The surface this binder covers on its target, a putative Zn-dependent peptidase from Candidatus Hepatoplasma crinochetorum, is made of helices, a short stretch of strand and nearby loops. The binder is a nanobody of 113 residues. All structures and binding outcomes described here come from computation, not measurement.

Target sequence, possibly one domain of the protein: MENFRRIFMSKNSLILLAKGDVEIAAQIFNYEQIREIRADLKKFEVKILMNYDESYYRVFSVNPKDQTEEELKKAEDEIIKFHANLVNASMKLTPDEVKKIQKLQKEQREQ

Starting nanobody: DVQLQASGGGSVQAGGSLRLSCVASQNISSIYSMGWYRQVPGSQRERVALIYGSIIFYAGSVEGRFTISRDNAKNSIYLQMNNLKPEDSAVYYCRAVTSGHYWGQGTQVTVSS

The two are predicted to dock like this:
């Protein structure tokens, strides 16, 4: 059986799927119960704090290929992108609404 | 931590109007996103209206009838609800998103036909 890890941002929840040798494990984080979403650009990870728990859950991480400036910036960009996507999903913005934000932000950069 | 106090709910006949208020315990000028969500029993909370920076979003079911507004001087957001329908009946929650995610207490809106 093939092992994998998948991340889904559904309408109401962040869903982390991991397949091991014996079973598929799922962690489901309902957006209503998220107290905080934190990006750590030094450790290249995104963590969340839930209302019902005192500990952070690491939900995304990146291992840079090496320590070159290019690979470190690439890892930072992936963390920033994931964090923004999760924040938008947690506010229940639709994909079309996210595209509207992105379009307006591009227009502001272009004068 | 931001504390939010929602008010203004009540009972109204279909076609009527209500205005919800949400007062924050802190200065909201630095709060990037605030909005209104609603919930009927047995369902997840549905986004009704959201201020996201300078952009405002509405759920399609309320567009043209509801207006969200922000008054930084009063640390408040409002939801003006016009032409109310029975399907608008729900508990309404305000929300603020900063580095943390904060919810107000619910306020009941009941629209009778």
């Amino acid at each position: 059986m093939e092992n994998f890890r998948r991340i889904f941002m559904s309408k109401n929840s962040l869903i982390l799927l991991a397949k091991g040798d014996v079973e598929i494990a799922a962690q489901i984080f309902n957006y209503e119960q998220i107290r905080e979403i934190r990006a750590d650009l030094k450790k290249f990870e995104v963590k969340i704090l839930m209302n019902y728990d005192e500990s952070y859950y690491r939900v995304f991480s990146v291992n840079p290929k090496d320590q070159t400036e290019e690979e470190l910036k690439k890892a930072e960009d992936e963390i920033i992108k994931f964090h923004a996507n999760l924040v938008n999903a947690s506010m229940k913005l639709t994909p079309d609404e996210v595209k509207k934000i992105q379009k307006l932000q591009k227009e502001q950069r272009e004068q | 931590d931001v504390q939010l106090q929602a008010s203004g709910g009540g009972s109204v006949q279909a076609g009527g109007s209500l205005r919800l208020s949400c007062v924050a315990s802190q200065n909201i000028s630095s709060i990037y996103s605030m909005g209104w969500y609603r919930q009927v029993p047995g369902s997840q909370r549905e986004r009704v209206a959201l201020i996201y920076g300078s952009i405002i979003f509405y759920a399609g079911s309320v567009e043209g009838r509801f207006t969200i507004s922000r008054d930084n001087a009063k640390n408040s957001i409002y939801l003006q609800m016009n032409n109310l329908k029975p399907e608008d009946s729900a508990v309404y929650y305000c929300r603020a998103v900063t580095s943390g995610h904060y919810w107000g207490q619910g306020t009941q809106v009941t629209v009778s036909s």

Residues are numbered sequentially along each chain, not by an antibody scheme. At the outset, the nanobody's CDR3 loop lies beside the target's strand at R35 to I37 and reaches its M91. CDR2 covers the target's L93 and the helix bearing E97, I101 and L104, while framework residues form hydrogen bonds with the backbone of target E32, M91 and K92. Each step makes one or more mutations in the working design, the best nanobody so far.

Would you estimate that S33M, in CDR1, strengthens, weakens or preserves binding? It weakens it, by this estimate. The serine only grazes the target's M91, and with methionine the nanobody cannot be placed reliably on the target. The longer side chain may not suit these surroundings, though no contacts are available to confirm that. The starting sequence remains the working design.

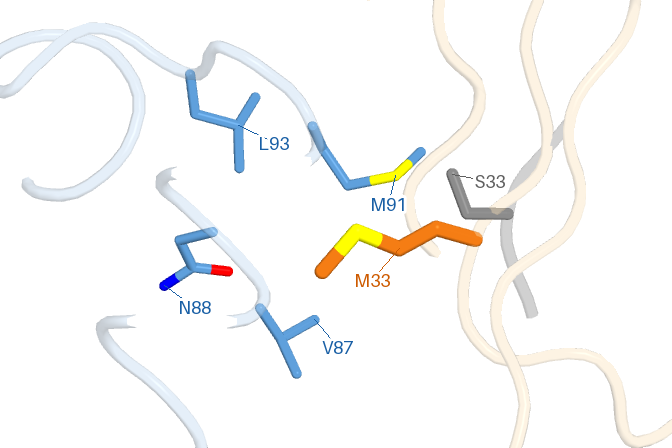
S33M near target V87, N88, M91 and L93, with the old side chain gray, the new one orange and the target's residues blue. Throughout, dashed lines are the polar contacts of just the one model drawn; the description keeps to bonds found in a majority of the models.

How does F57S/V97Y/H101F alter the way the nanobody recognises the target? Predicted recognition improves. In CDR3, Y97 adds the target's V87 to the valine's contact with M91. F101 keeps the histidine's contacts with target I34, R35 and I37, including the backbone hydrogen bond to R35, and also reaches S90 and M91. In CDR2, S57 gives up most of the phenylalanine's contact with target L93, E97 and I101. Better coverage of the nonpolar patch around M91 plausibly outweighs that loss, but no single mutation can be credited. All three enter the working design.

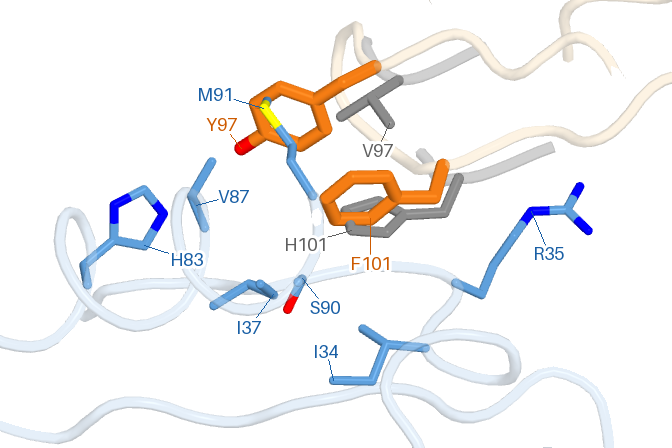
H101F and V97Y with target I34, R35, I37, V87, S90 and M91.

Does I55V, in CDR2, raise predicted binding? It doesn't; it lowers it sharply. Isoleucine rests against I101, L104 and Q105 on the target's helix, and valine, one carbon shorter, no longer reaches Q105. Elsewhere, the nanobody's R47 loses its packing against target K92, while S57 gains a hydrogen bond to target E97. Reach seems to matter here, although these modest shifts hardly account for so large a drop. I55 stays.

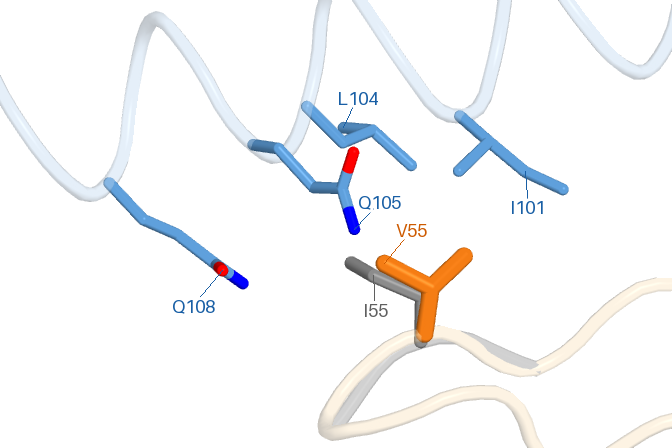
I55V beside target I101, L104, Q105 and Q108.

Is the target expected to be held more firmly with F101D than it is by the working design? No, far less firmly. This CDR3 phenylalanine lies among the target's I34, R35, I37, S90 and M91, and the aspartate variant has no dependable bound arrangement. Removing the ring and putting a charge among largely nonpolar side chains is probably costly, even with the target's R35 nearby. F101 is kept.

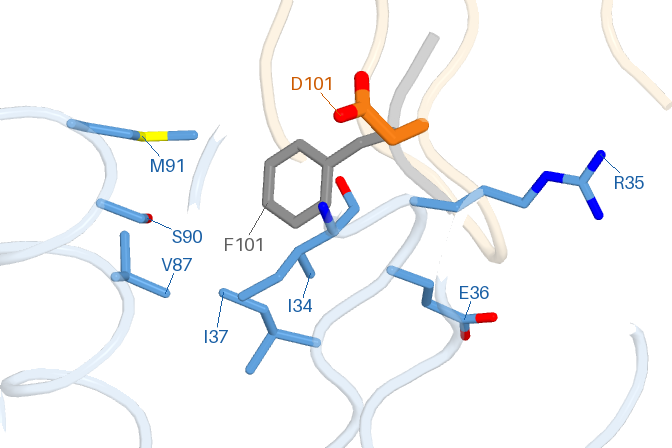
F101D among target I34, R35, I37, V87, S90 and M91.

What is your estimate for S33G/S54I/S99T, with one mutation in each CDR: stronger, weaker or unchanged binding? Much weaker, by this estimate. In the working design, S33 touches the target's M91, S54 hydrogen-bonds to its Q108, and S99 skims its E36. The variant yields no trustworthy complex and is discarded. Glycine removes a side chain and isoleucine cannot make the serine's hydrogen bond, so either could contribute, and threonine cannot be ruled out.

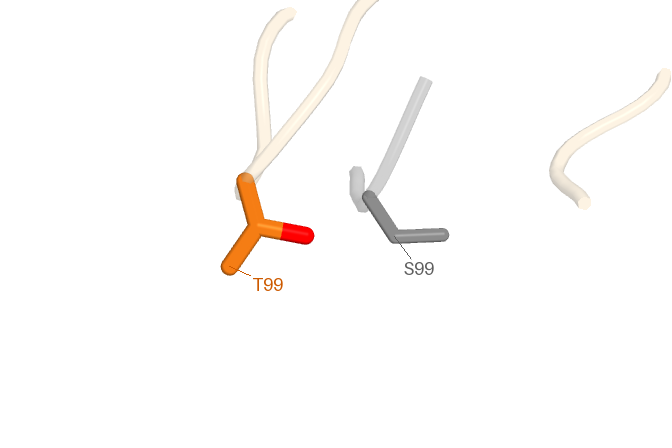
S99T, with no target residue close enough to be drawn.

How does S33M affect recognition when made in the present working design? Modelled recognition improves. The serine contacts only the target's M91, whereas methionine spans M91 and L93, a good match for a flexible, nonpolar side chain. The interface adjusts around it: Y52 gains a hydrogen bond to target Q105, L50 trades target M91 for E97, and I55 reaches target K100, while Y37 and R47 lose some packing. Since the same mutation hurt the starting design, its value evidently depends on the changes made since at positions 57, 97 and 101. M33 is carried forward.

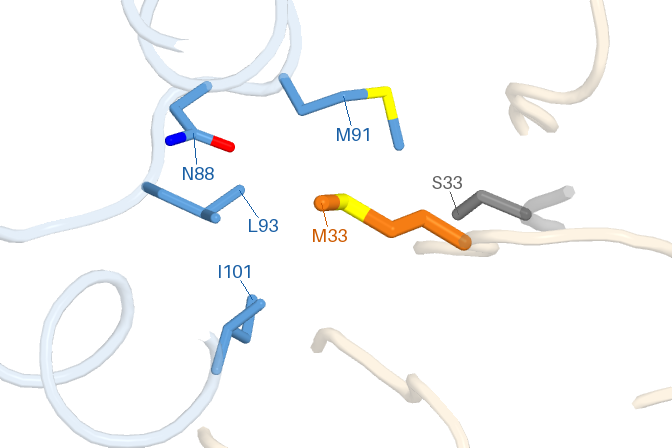
S33M with target N88, M91, L93 and I101.

Can you say whether R95M/S99H, both in CDR3, raises binding? It is predicted to lower it greatly. R95 donates hydrogen bonds to the backbone of target Y31 and S90 and lies against M91, while S99 is only at the fringe of target E36. No convincing complex emerges for the variant. Methionine offers much of arginine's length but cannot donate those bonds, a likely cause, though the histidine may also matter. Neither mutation is kept.

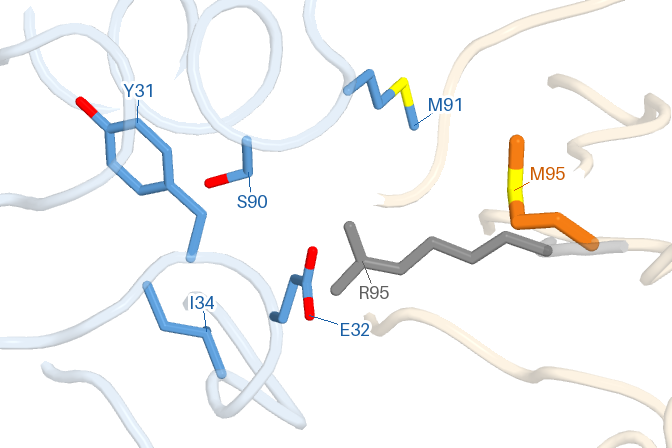
R95M near target Y31, E32, I34, S90 and M91.

Does Y32G/R95T/Y102H leave the target more firmly bound? No, much less firmly, in the prediction. Y32 in CDR1 just brushes the target's Q105, and Y102 in CDR3 leans on its R35. With the mutations, the nanobody's position becomes uncertain. Threonine is presumably too short to reach the backbone groups that R95 bonds to, but the two lost tyrosines prevent a clean verdict. The working design stands.

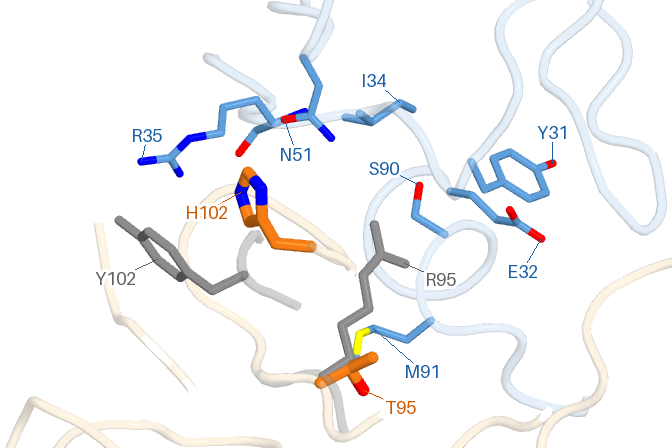
R95T and Y102H, laid onto the earlier design's pose, with target Y31, I34, R35, S90 and M91.

Should S57R/F101Y strengthen, weaken or preserve binding? It weakens it greatly, by this estimate. S57 hydrogen-bonds to the target's E97, and F101 now touches target V87 along with its earlier neighbours. Arginine might seem a natural partner for a glutamate, and tyrosine adds only a hydroxyl, yet no reliable complex results. The arginine may crowd the nanobody's R47, which pairs with that glutamate, or the hydroxyl may fit poorly in a nonpolar site. Both are dropped.

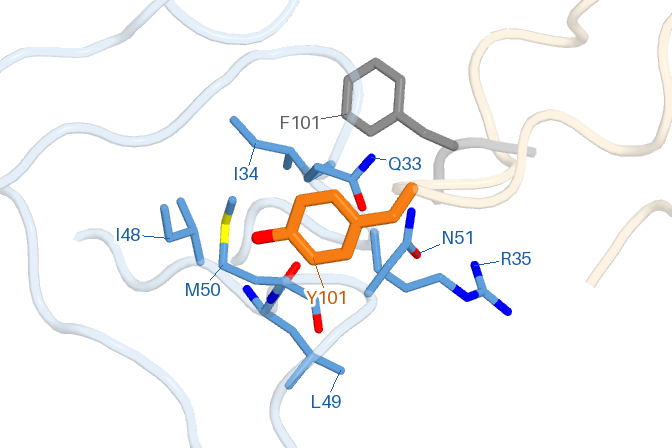
F101Y, laid onto the earlier design's pose, with target Q33, I34, R35, I48, L49 and M50.

What does L50H/F101Q/Y102L do to recognition of the target? Computed recognition worsens severely. L50 in CDR2 sits against the target's L93 and E97, F101 covers the patch between its I34 and M91, and Y102 meets its R35. The variant has no well-defined position on the target and is set aside. Making both L50 and F101 polar probably weakens the hydrophobic contact, and losing the tyrosine ring may add to the cost.

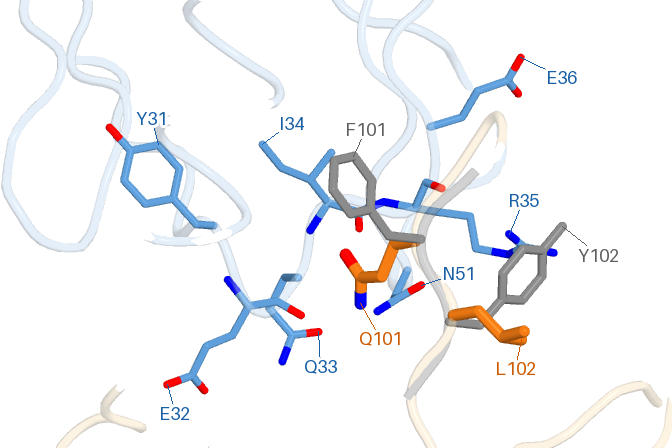
F101Q and Y102L, laid onto the earlier design's pose, with target E32, Q33, I34, R35 and E36.

Does R95E raise binding? It doesn't; predicted binding falls steeply. The arginine's hydrogen bonds to the backbone of target Y31 and S90 call for a donor, whereas glutamate is an acceptor and brings negative charge near the target's E32. The bound arrangement can no longer be predicted with any assurance. This mutation stands alone, so it shows that position 95 is sensitive, and missing hydrogen bonds would also fit the methionine and threonine variants. R95 remains.

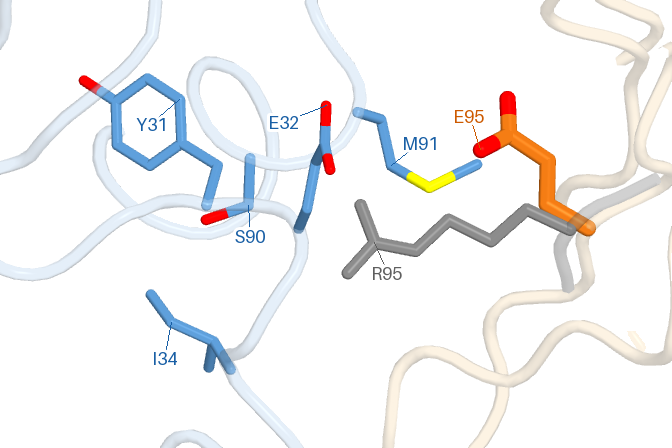
R95E, laid onto the earlier design's pose, with target Y31, E32, I34, S90 and M91.

Would L50Y/F101L/Y102F hold the target more firmly than the working design does? No, far less firmly, as modelled. L101 retains the backbone hydrogen bond to target R35 and touches I34, I37 and M91, but misses V87 and S90. F102 makes no lasting contact where tyrosine met R35, and Y50 keeps target L93 while exchanging E97 for I101. The nanobody's Y37 gains packing against target M91 as Y97 loses it. Thinner CDR3 contact is a plausible cause, suggesting that nonpolar character alone is not enough. The variant is not adopted.

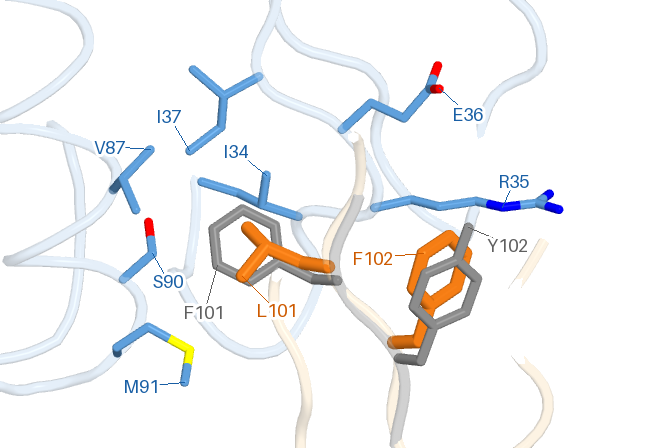
F101L and Y102F with target I34, R35, I37, V87, S90 and M91.

By your estimate, does S54L/I55Q, in CDR2, strengthen, weaken or preserve binding? The calculation says it weakens it. Position 54 stays peripheral with either residue. Q55 still touches target I101 and L104 and adds a hydrogen bond to Q108, but loses the isoleucine's contact with K100. Elsewhere, M33 leaves target L93, L50 leaves E97, and Y52 loses its bond to Q105. The new hydrogen bond and extra packing by Y37 and R47 apparently do not compensate, so S54 and I55 stay.

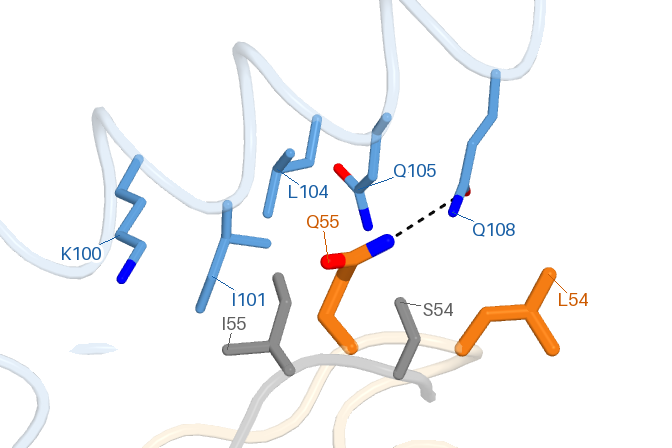
I55Q and S54L along target K100, I101, L104, Q105 and Q108.

How does L50Y/F101Q change recognition? It is predicted to become much worse. The mutations replace the leucine against target L93 and the ring against target I34, I37 and M91, leaving no credible complex. Since the earlier variant with Y50 and L101 still had a defined position, the polar glutamine is the stronger suspect, though that variant also differed at 102. The working design is unchanged.

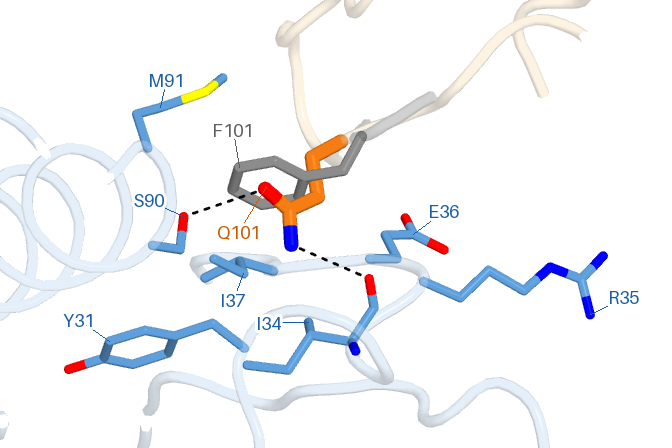
F101Q near target I34, R35, I37, S90 and M91.

Does Y32E/S99G raise binding? It does, according to the prediction. The nanobody's Y32 only grazes target Q105, and its glutamate replacement has no persistent partner. G99, like the serine before it, merely skims target E36. The one contact gained is between framework Y37 and target M91, so the contacts explain little. Glycine may let CDR3 settle more comfortably, but that is conjecture, and the two effects cannot be separated. Both mutations join the working design.

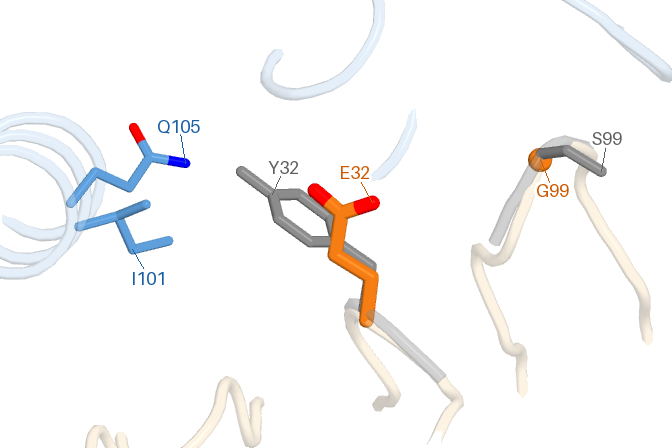
Y32E and S99G with target I101 and Q105.

Is the target bound more firmly after L50Y/S57N/Y102F? No, it is expected to be bound far less firmly. L50 and S57 both meet the target's E97, the serine through a hydrogen bond, and Y102 rests on its R35. The variant cannot be positioned reliably. Two larger side chains may crowd the space by target L93 and E97, although the missing hydroxyl at 102 could contribute. None is retained.

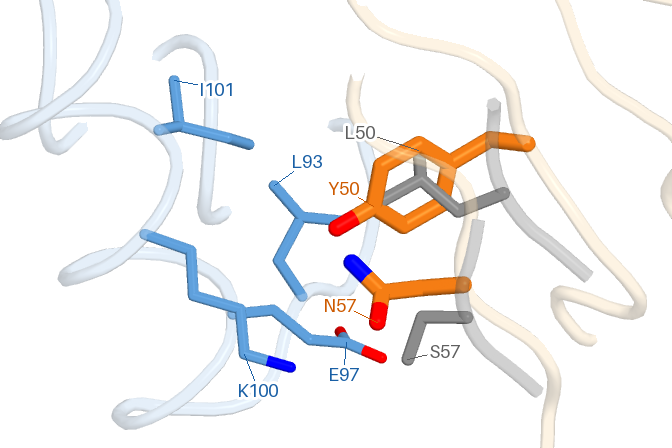
L50Y and S57N near target L93, E97, K100 and I101.

Would you expect G35K/L50T/Y102I to strengthen, weaken or preserve binding? It weakens it severely, by this estimate. The nanobody's G35, in CDR1, lies just within reach of target M91, and lysine puts a long, charged chain where there was no side chain. Threonine offers target L93 less nonpolar surface than leucine, and isoleucine removes the ring beside target R35. Any of these could explain why no dependable complex is found, and the variant is rejected.

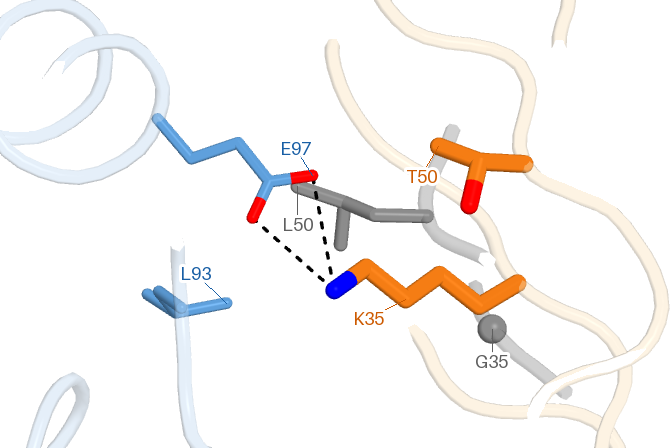
L50T and G35K with target L93 and E97.

How is recognition affected by Y52M/Y97R/F101M? Predicted recognition worsens greatly. In CDR2, M52 keeps target I101 and picks up L93, but gives up L104 and the hydrogen bond to Q105. R97 touches target V87 without M91. M101 holds the backbone bond to target R35 and still meets I37 and S90, but loses I34, V87 and M91. L50 and Y102 shed contacts too. Flexible chains seem to cover this surface less well than the rings, though the blame cannot be divided. The working design keeps all three rings.

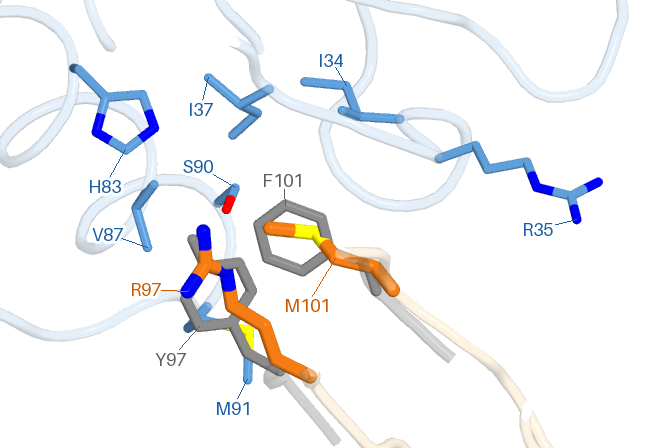
F101M and Y97R with target I34, R35, I37, V87, S90 and M91.

The best design overall carries Y32E/S33M/F57S/V97Y/S99G/H101F. It is predicted to bind far better than the starting nanobody, and its interface is modelled with confidence.

Final nanobody: DVQLQASGGGSVQAGGSLRLSCVASQNISSIEMMGWYRQVPGSQRERVALIYGSIISYAGSVEGRFTISRDNAKNSIYLQMNNLKPEDSAVYYCRAYTGGFYWGQGTQVTVSS

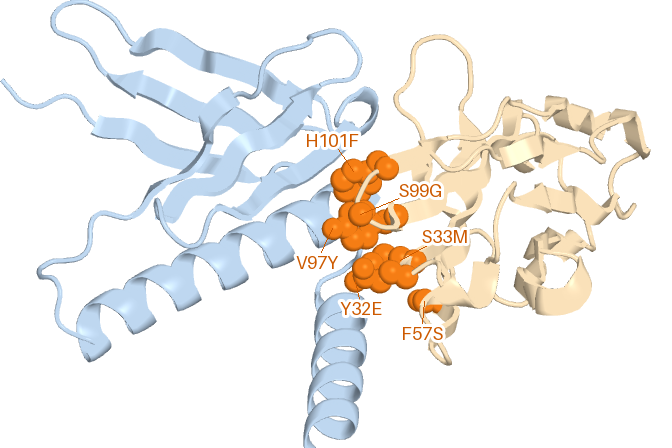
The whole final complex, with the target pale blue, the binder pale orange and the side chains that differ from the start as orange spheres.

For this target, the predictions favor close nonpolar coverage of M91 and its neighbours. That means phenylalanine at nanobody position 101, between the target's strand and the helix bearing V87, and tyrosine at 97. Methionine at 33 bridges target M91 and L93, but helps only after the changes at 57, 97 and 101. Along the target's other contacted helix, the favored set is leucine at 50, tyrosine at 52, isoleucine at 55 and a small serine at 57 that hydrogen-bonds to target E97.

The predictions also favor keeping the polar anchors. Arginine at 95 bonds to the backbone of target Y31 and S90, and the backbone of 101 pairs with target R35, beside Y102. Framework Y37, Q44, R45, R47 and W103 add hydrogen bonds, with R45 and R47 forming salt bridges to target E32 and E97, though none of these positions is varied here. At the edge, glutamate at 32 and glycine at 99 are favored as a pair.

The clearest things to avoid are an acidic residue at 95 or 101 and shortening isoleucine 55 to valine. Replacing L50, Y102 or the phenylalanine at 101 with other side chains, or enlarging S57, also fares badly in the predictions, although that evidence comes from mutations made in combination.